A helical leucine, flanked in sequence by a glycine and a methionine, marks the site on the target, a DUF1659 domain-containing protein from Clostridium. The binder is a 118-residue nanobody.

Target sequence: MATSILSNNSMIIKYKTGTNEKGDDIFNSQRFSDVRLDISDDDFYAVGKALAGLMSSDAVSIRKQHDYLVEDI

Starting binder: ELQLVESGGGLVQAGGSLTVSCAASGFTLGNYLMGWSRQAPGKERELVAYIESKGFIGYEDTVKGRFTISRDNAKNTLYLQMNSLKPEDTAMYYCARQKSPGTSSFYWGQGTQVTVSG

Computed backbone of the complex, before any changes:
């Protein structure tokens, strides 16, 4: 019998850094793995929005990524 | 009066270690989201690490496992311990405090230079 165990919680912040010579928006992302597994969505969003300010950029999106370890009981 | 004063920067050999500090005055450091950012010449400022008021800590993936953020609330000081330094870690390191909960605005220190040579 197998089960899934949440093993990692990552925050990915996408932000605009400029435009290219053709006028297309240029985006970057920063990833922060090992966010506490028990963080609420409200706290997660508040931290993500604040972190965009540390990069002097407006966040385009804040994404949560969960990794699960699947193991046999 | 709110102040953030970084110190502890310097020249260090690749593979070495350095701790930078941020002395805070005019507020209780533990009540705010605090962070370290860095900027190398000609590059965008990037976030290095953060610690927020509930104790959540995060590291940008390229420094994870090498850098440790911490705070000493009794001394009202934020730290960044940097180990296994690489030349690409060369930058001006800035301490920052979130202005108010729910905002993306920050107060910034003047920065401390960290230079890593091979």
């Amino acid at each position: 019998m197998a089960t899934s165990i949440l093993s990692n919680n990552s925050m990915i912040i996408k932000y605009k850094t400029g435009t290219n010579e053709k006028g297309d928006d240029i985006f970057n992302s920063q990833r922060f793995s090992d966010v506490r597994l028990d963080i609420s969505d409200d706290d997660f969003y508040a931290v993500g929005k604040a972190l965009a300010g540390l990069m002097s950029s407006d966040a385009v999106s804040i994404r949560k990524q969960h990794d699960y370890l699947v193991e046999d009981i | 009066e709110l102040q953030l004063v970084e110190s502890g920067g310097g020249l260090v050999q690749a593979g070495g270690s350095l701790t930078v500090s941020c002395a805070a005055s005019g507020f209780t450091l533990g009540n705010y989201l605090m962070g370290w950012s860095r900027q190398a010449p000609g590059k965008e400022r990037e976030l290095v690490a953060y610690i927020e008021s509930k104790g959540f800590i995060g590291y940008e993936d390229t420094v994870k496992g090498r850098f440790t953020i911490s705070r000493d609330n009794a001394k009202n000081t934020l730290y960044l311990q940097m180990n296994s330094l690489k030349p690409e870690d060369t930058a001006m390191y800035y301490c920052a405090r979130q202005k108010s909960p729910g905002t993306s605005s920050f107060y910034w220190g003047q920065g401390t230079q960290v230079t890593v040579s091979g």

Numbering is sequential along each chain and follows no antibody scheme. All structures and binding outcomes here are computed, and none is measured. Each design is made from the incumbent, the best variant so far, and compared with it.

## Design 1: K54Y and F106L

K54Y in CDR2 with F106L in CDR3 is predicted to be deleterious. One loop trades a charge for a ring, and the other loses a ring. Neither this design nor the start has a reliable pose, so contacts cannot explain the result.

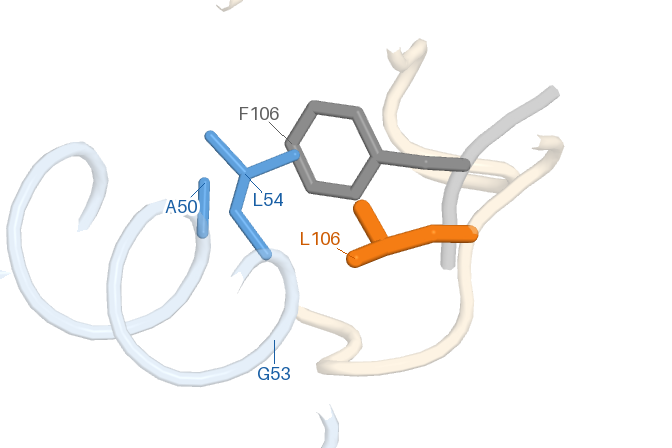
F106L with target Ala50, Gly53 and Leu54, with the old side chain gray, the new one orange and the target blue. Here and below, any dashes link polar atoms that lie close in one sampled model; the text goes by what most predictions agree on, which may be fewer bonds.

## Design 2: K54Y and A96F

Paired with A96F at the base of CDR3, K54Y is predicted to be neutral. A pose does emerge: binder Tyr54 makes a backbone hydrogen bond to target Arg36 and rests against target Asp43, while binder Phe96 meets target Leu54. These contacts bring no clear gain, and the start remains the incumbent.

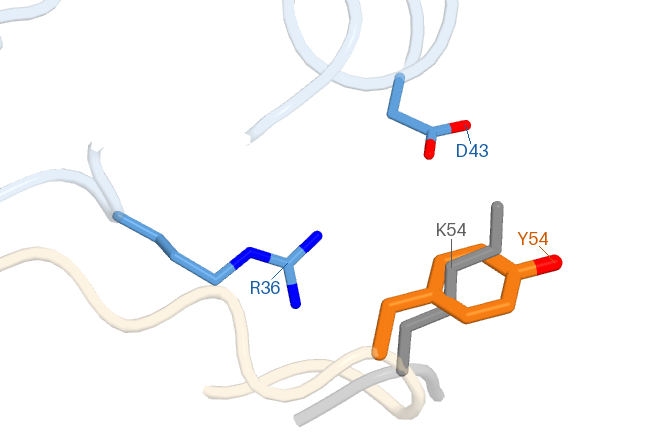
K54Y beside target Arg36 and Asp43.

## Design 3: L33G and F106Y

L33G in CDR1 with F106Y comes out ahead in the prediction and becomes the incumbent. In the now defined pose, binder Tyr106 lies across target helix residues Ala50, Gly53 and Leu54 and hydrogen-bonds to the Ala50 backbone. Small helix residues plausibly leave room for a flat ring and expose the backbone to its hydroxyl. Binder Gly33 makes no lasting contact, though its contribution cannot be separated.

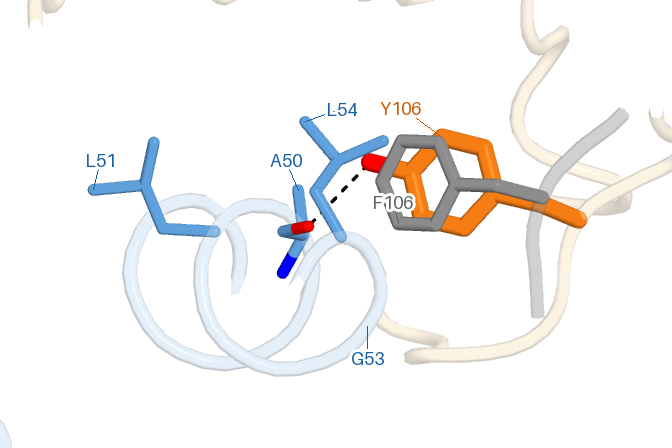
F106Y with target Ala50, Leu51, Gly53 and Leu54.

## Design 4: G102S and Y106W

The calculation strongly disfavors G102S with Y106W. Binder Gly102 only grazes target Ala46 and Lys49 in the incumbent, and the new design cannot be placed reliably. The indole may fit the tyrosine's site poorly, or serine may restrict CDR3.

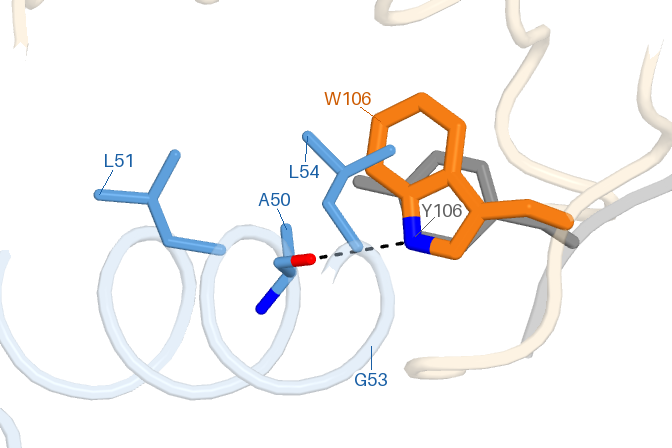
Y106W with target Ala50, Leu51, Gly53 and Leu54.

## Design 5: E52M and F56L

E52M and F56L, both in CDR2, are together inferior by the score. In the incumbent, binder Glu52 brushes target Val47, and binder Phe56 covers target Val47 and Leu51. The pose now becomes uncertain, perhaps because leucine cannot replace the ring's broad surface.

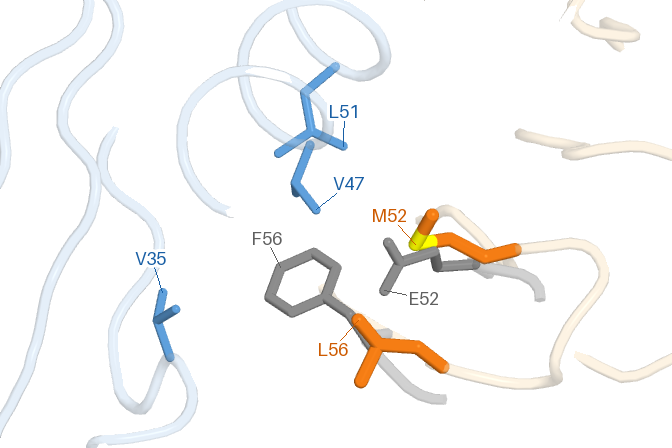
F56L and E52M near target Val35, Val47 and Leu51.

## Design 6: E52L and G102A

E52L with G102A is predicted to be beneficial, and both carry forward. Binder Leu52 packs against target Val47, a nonpolar neighbor that probably suits it better than it suits a carboxylate. Binder Ala102 has no persistent contact, but could act through loop shape. Binder Tyr50 shifts from target Ala50 and Leu54 to Phe32, while binder Leu47 and Lys54 gain backbone hydrogen bonds to target Gln30 and Arg36, respectively.

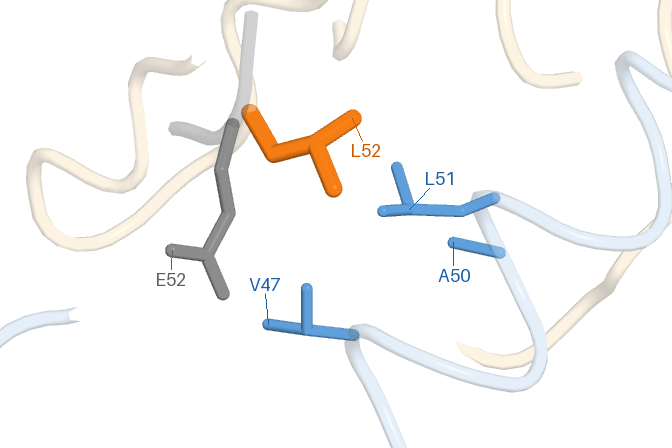
E52L with target Val47, Ala50 and Leu51.

## Design 7: Y59F and Y106N

Combining Y59F in CDR2 with Y106N is predicted to be harmful. Binder residue 59 stays marginal, near target Phe32, whereas the short Asn106 keeps none of the tyrosine's helix contacts. Hydrogen bonds from binder framework residues Ser37 and Arg45 to the backbone of target Leu54 and Met55 also disappear, suggesting a wider loosening.

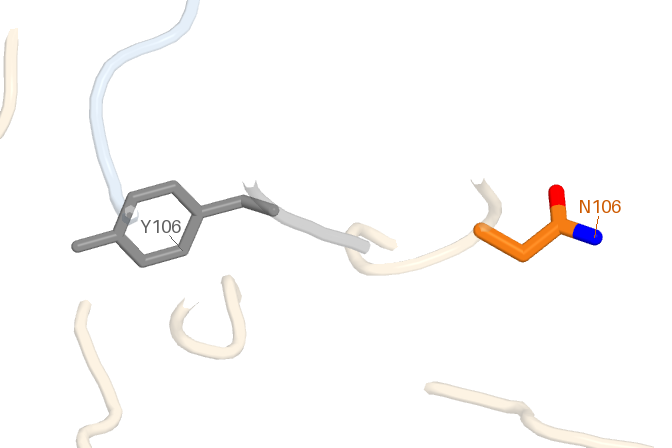
Y106N, with the old binder laid onto the new pose and no target residue close enough to draw.

## Design 8: F56Y and Q98P

F56Y with Q98P in CDR3 comes out far behind in the prediction. The incumbent's Phe56 sits among target Arg36, Ile39, Asp43 and Val47, and its Gln98 just reaches target Ala50. No dependable pose remains. Proline may distort CDR3, or the added hydroxyl may disturb CDR2 packing.

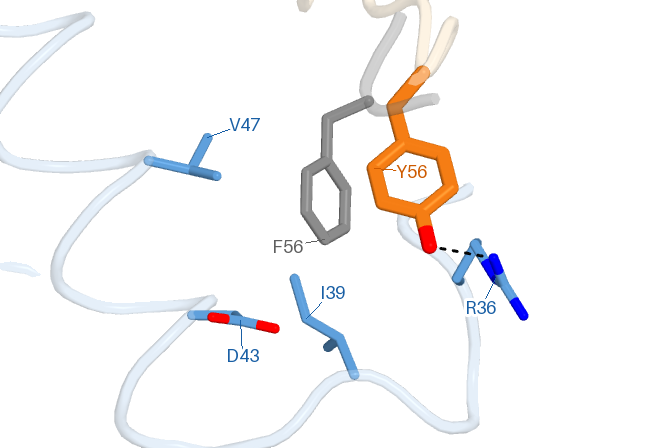
F56Y among target Arg36, Ile39, Asp43 and Val47.

## Design 9: L52I and K54R

L52I with K54R is markedly inferior by the score. Local contacts do not explain this: binder Ile52 keeps target Val47 and adds Ala50, and binder Arg54 preserves the lysine's salt bridge to target Asp43. However, hydrogen bonds to target Arg36, Gln30 and Met55 are lost, so these conservative replacements may shift how the binder sits.

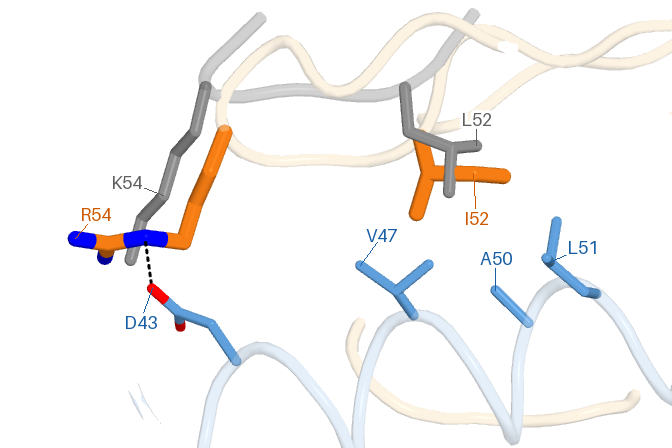
L52I and K54R with target Asp43, Val47, Ala50 and Leu51.

## Design 10: Y50W and Q98I

Y50W in CDR2 with Q98I is predicted to be highly deleterious. The incumbent's Tyr50 contacts both strand residue Phe32 and helix residue Leu51 of the target, and the variant has no trustworthy pose. Tryptophan may be too large there, although a branched residue at binder position 98 could also contribute.

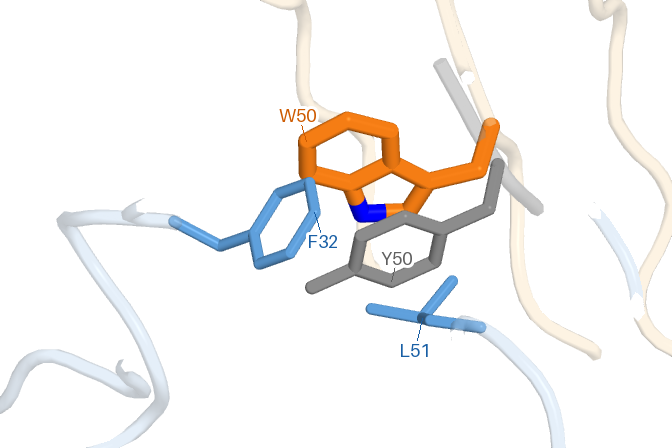
Y50W with target Phe32 and Leu51.

## Design 11: G35W and K54N

G35W in CDR1 with K54N is heavily disfavored by the calculation. Binder Gly35 lies just within reach of target Leu54, whereas Trp35 presses on target Ala50. Its bulk may wedge the surfaces apart, since binder Ser37 and Arg45 lose their bonds to target Leu54 and Met55. Binder Asn54 also reduces the salt bridge with target Asp43 to a hydrogen bond.

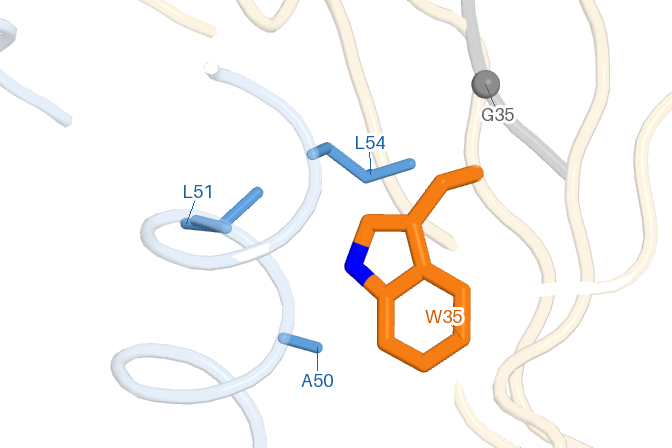
G35W near target Ala50, Leu51 and Leu54.

## Design 12: K54D and Y106F

With K54D and Y106F, the design falls far behind in the prediction. The pose is unresolved, so only chemistry offers a guide. Binder Phe106 lacks the hydroxyl for bonding to the backbone of target Ala50, and binder Asp54 cannot keep the lysine's salt bridge to target Asp43.

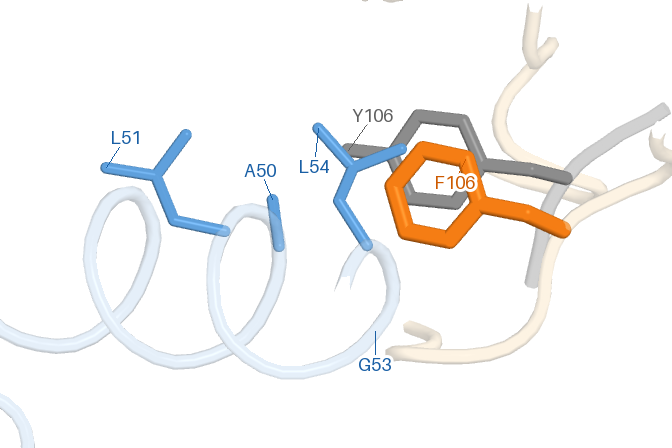
Y106F with target Ala50, Leu51, Gly53 and Leu54.

## Design 13: K54Y and F56Y

K54Y with F56Y is predicted to be very harmful. Binder Tyr56 keeps most of the phenylalanine's packing and hydrogen-bonds to target Arg36 and Asp43, but binder Tyr54 gives up the lysine's links to both. Binder Leu52 also leaves target Val47. The new bonds apparently do not repay these losses.

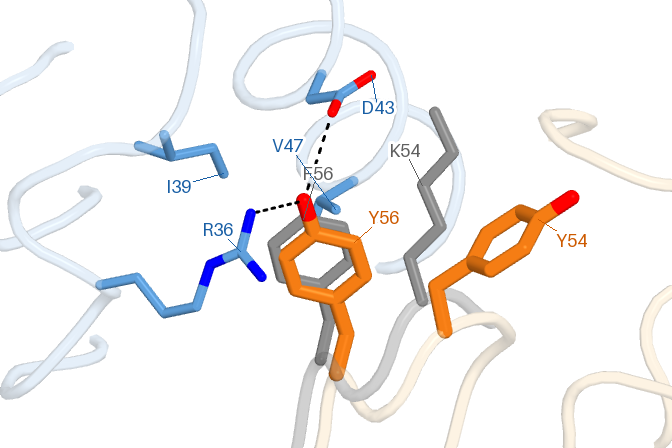
F56Y and K54Y with target Arg36, Ile39, Asp43 and Val47.

## Design 14: S104Q and Y106E

The CDR3 pair S104Q and Y106E is inferior by the score. Binder Gln104 loses the serine's faint contact with target Lys49 and Gly53. Binder Glu106 leaves the helix and only skims target Met55, probably because a carboxylate suits the nonpolar patch poorly. The same framework bonds vanish as in design 7.

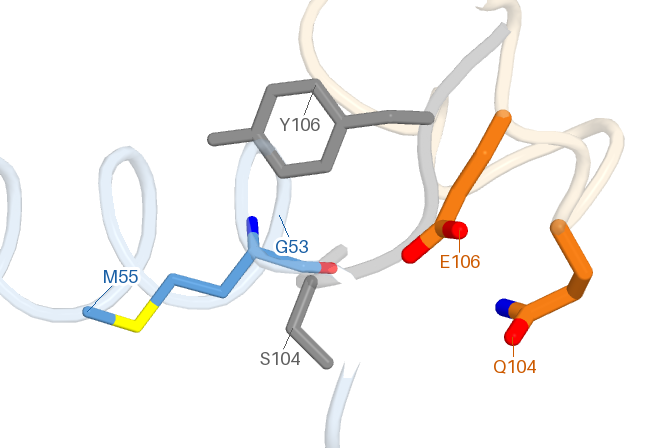
Y106E and S104Q near target Gly53 and Met55, with the old binder laid onto the new pose.

## Design 15: Q98L and Y106H

The calculation sharply disfavors Q98L with Y106H. Nearby contacts give no reason, as binder His106 reproduces the tyrosine's set and binder Leu98 adds packing against target Ala50 and Leu54. The cost may lie farther away, where binder Ser37, Arg45 and Lys54 each lose a hydrogen bond.

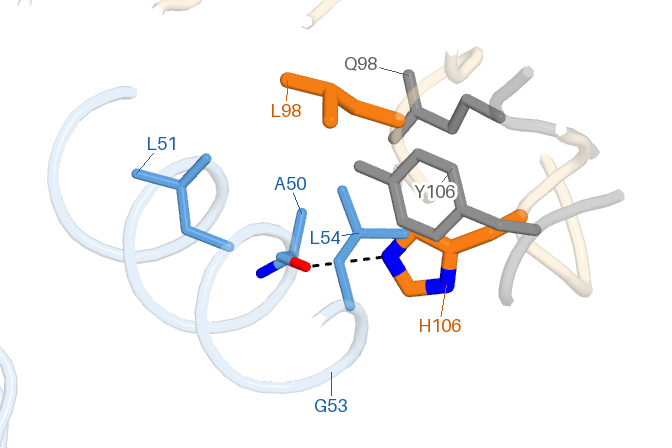
Y106H and Q98L with target Ala50, Leu51, Gly53 and Leu54.

## Design 16: P101Y and S104G

P101Y with S104G comes out behind in the prediction. Binder Tyr101 grazes target Asp43 where proline has no stable partner, and binder Gly104 remains as peripheral as serine. Removing a proline and adding a glycine may loosen CDR3 for little return.

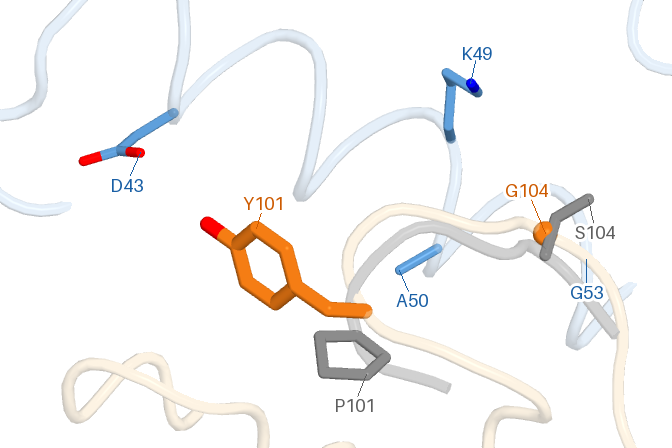
S104G and P101Y near target Asp43, Lys49, Ala50 and Gly53.

## Design 17: G33L and K54D

G33L with K54D is superior by the score and replaces design 6 as the incumbent. Binder Asp54 forms a salt bridge with target Arg36, in place of the lysine's bridge to target Asp43. The restored binder Leu33 lightly touches target Ala50, Leu51 and Leu54. Binder Phe56 moves from target Ile39, Asp43 and Val47 toward Val35. K54D also appears in design 12, so the accompanying replacement, G33L here and Y106F there, evidently matters.

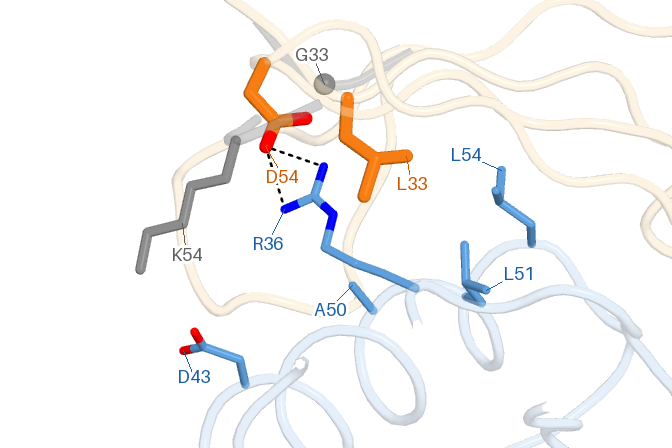
K54D and G33L with target Arg36, Asp43, Ala50, Leu51 and Leu54.

## Design 18: Q98M and S104Q

Q98M with S104Q is predicted to be deleterious. Glancing contacts become firmer, with binder Met98 on target Ala50 and binder Gln104 on target Lys49, so the contacts do not account for the decline.

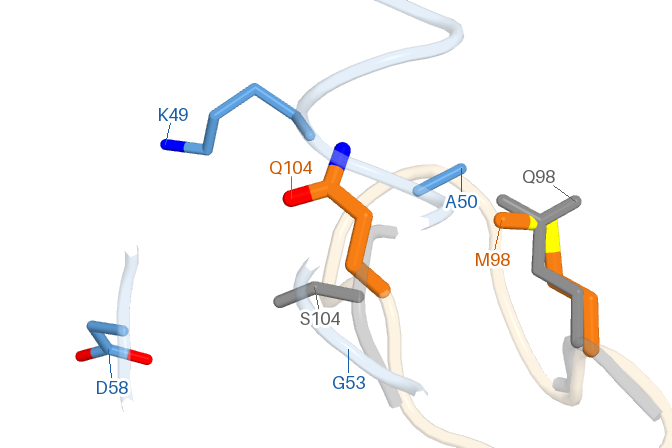
S104Q and Q98M near target Lys49, Ala50, Gly53 and Asp58.

## Design 19: F56L and Q98A

F56L with Q98A is far inferior by the score. Binder Leu56 loses the ring's hold on target Val35 and Arg36, and binder Ala98 no longer reaches target Ala50. Binder Arg45 also loses contacts with target Leu54 and Met55. The smaller side chains may leave the interface poorly supported.

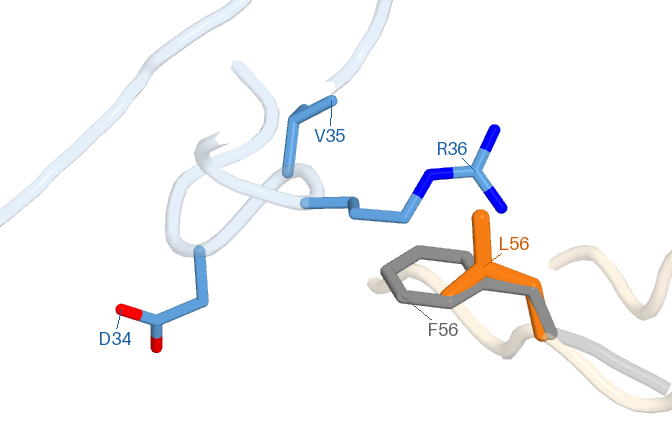
F56L beside target Asp34, Val35 and Arg36.

## The final incumbent

Design 17 ranks highest, far ahead of the start in the prediction, with a moderately confident modelled interface. It differs from the start by E52L, K54D, G102A and F106Y.

Final binder: ELQLVESGGGLVQAGGSLTVSCAASGFTLGNYLMGWSRQAPGKERELVAYILSDGFIGYEDTVKGRFTISRDNAKNTLYLQMNSLKPEDTAMYYCARQKSPATSSYYWGQGTQVTVSG

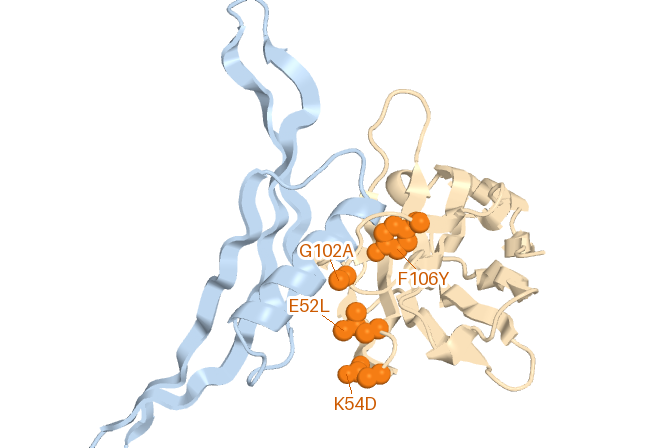
The whole final complex, with the target pale blue, the binder pale orange and side chains that differ from the start as orange spheres.

## What the target wants

Replacements come in pairs throughout, so preferences at single positions are inferences. Along the target helix, the predictions favor binder Tyr106, which offers both a ring and a hydroxyl, and binder Leu52 against target Val47. They also favor keeping binder Tyr50 on target Phe32 and Leu51, and binder Phe56 on target Val35 and Arg36. At binder position 54, the favored design pairs aspartate with target Arg36, in the company of binder Leu33 and Tyr106.

The binder's framework, never varied here, carries much of the remaining modelled interface. Its Ser37 and Arg45 bond to the target backbone from Leu54 to Ser56, and its Leu47 and Trp108 provide nonpolar cover for target Leu54. Binder Glu44 hydrogen-bonds to target Tyr15 and Asn28, while binder Asp61 and Lys64 form salt bridges with target Arg31 and Asp34, respectively.

The predictions disfavor designs that replace binder Tyr106, Phe56, Gln98 or Ser104, or put tryptophan at binder position 35 or 50. They also argue against extra local packing that comes at the expense of the framework's hydrogen bonds to the target backbone.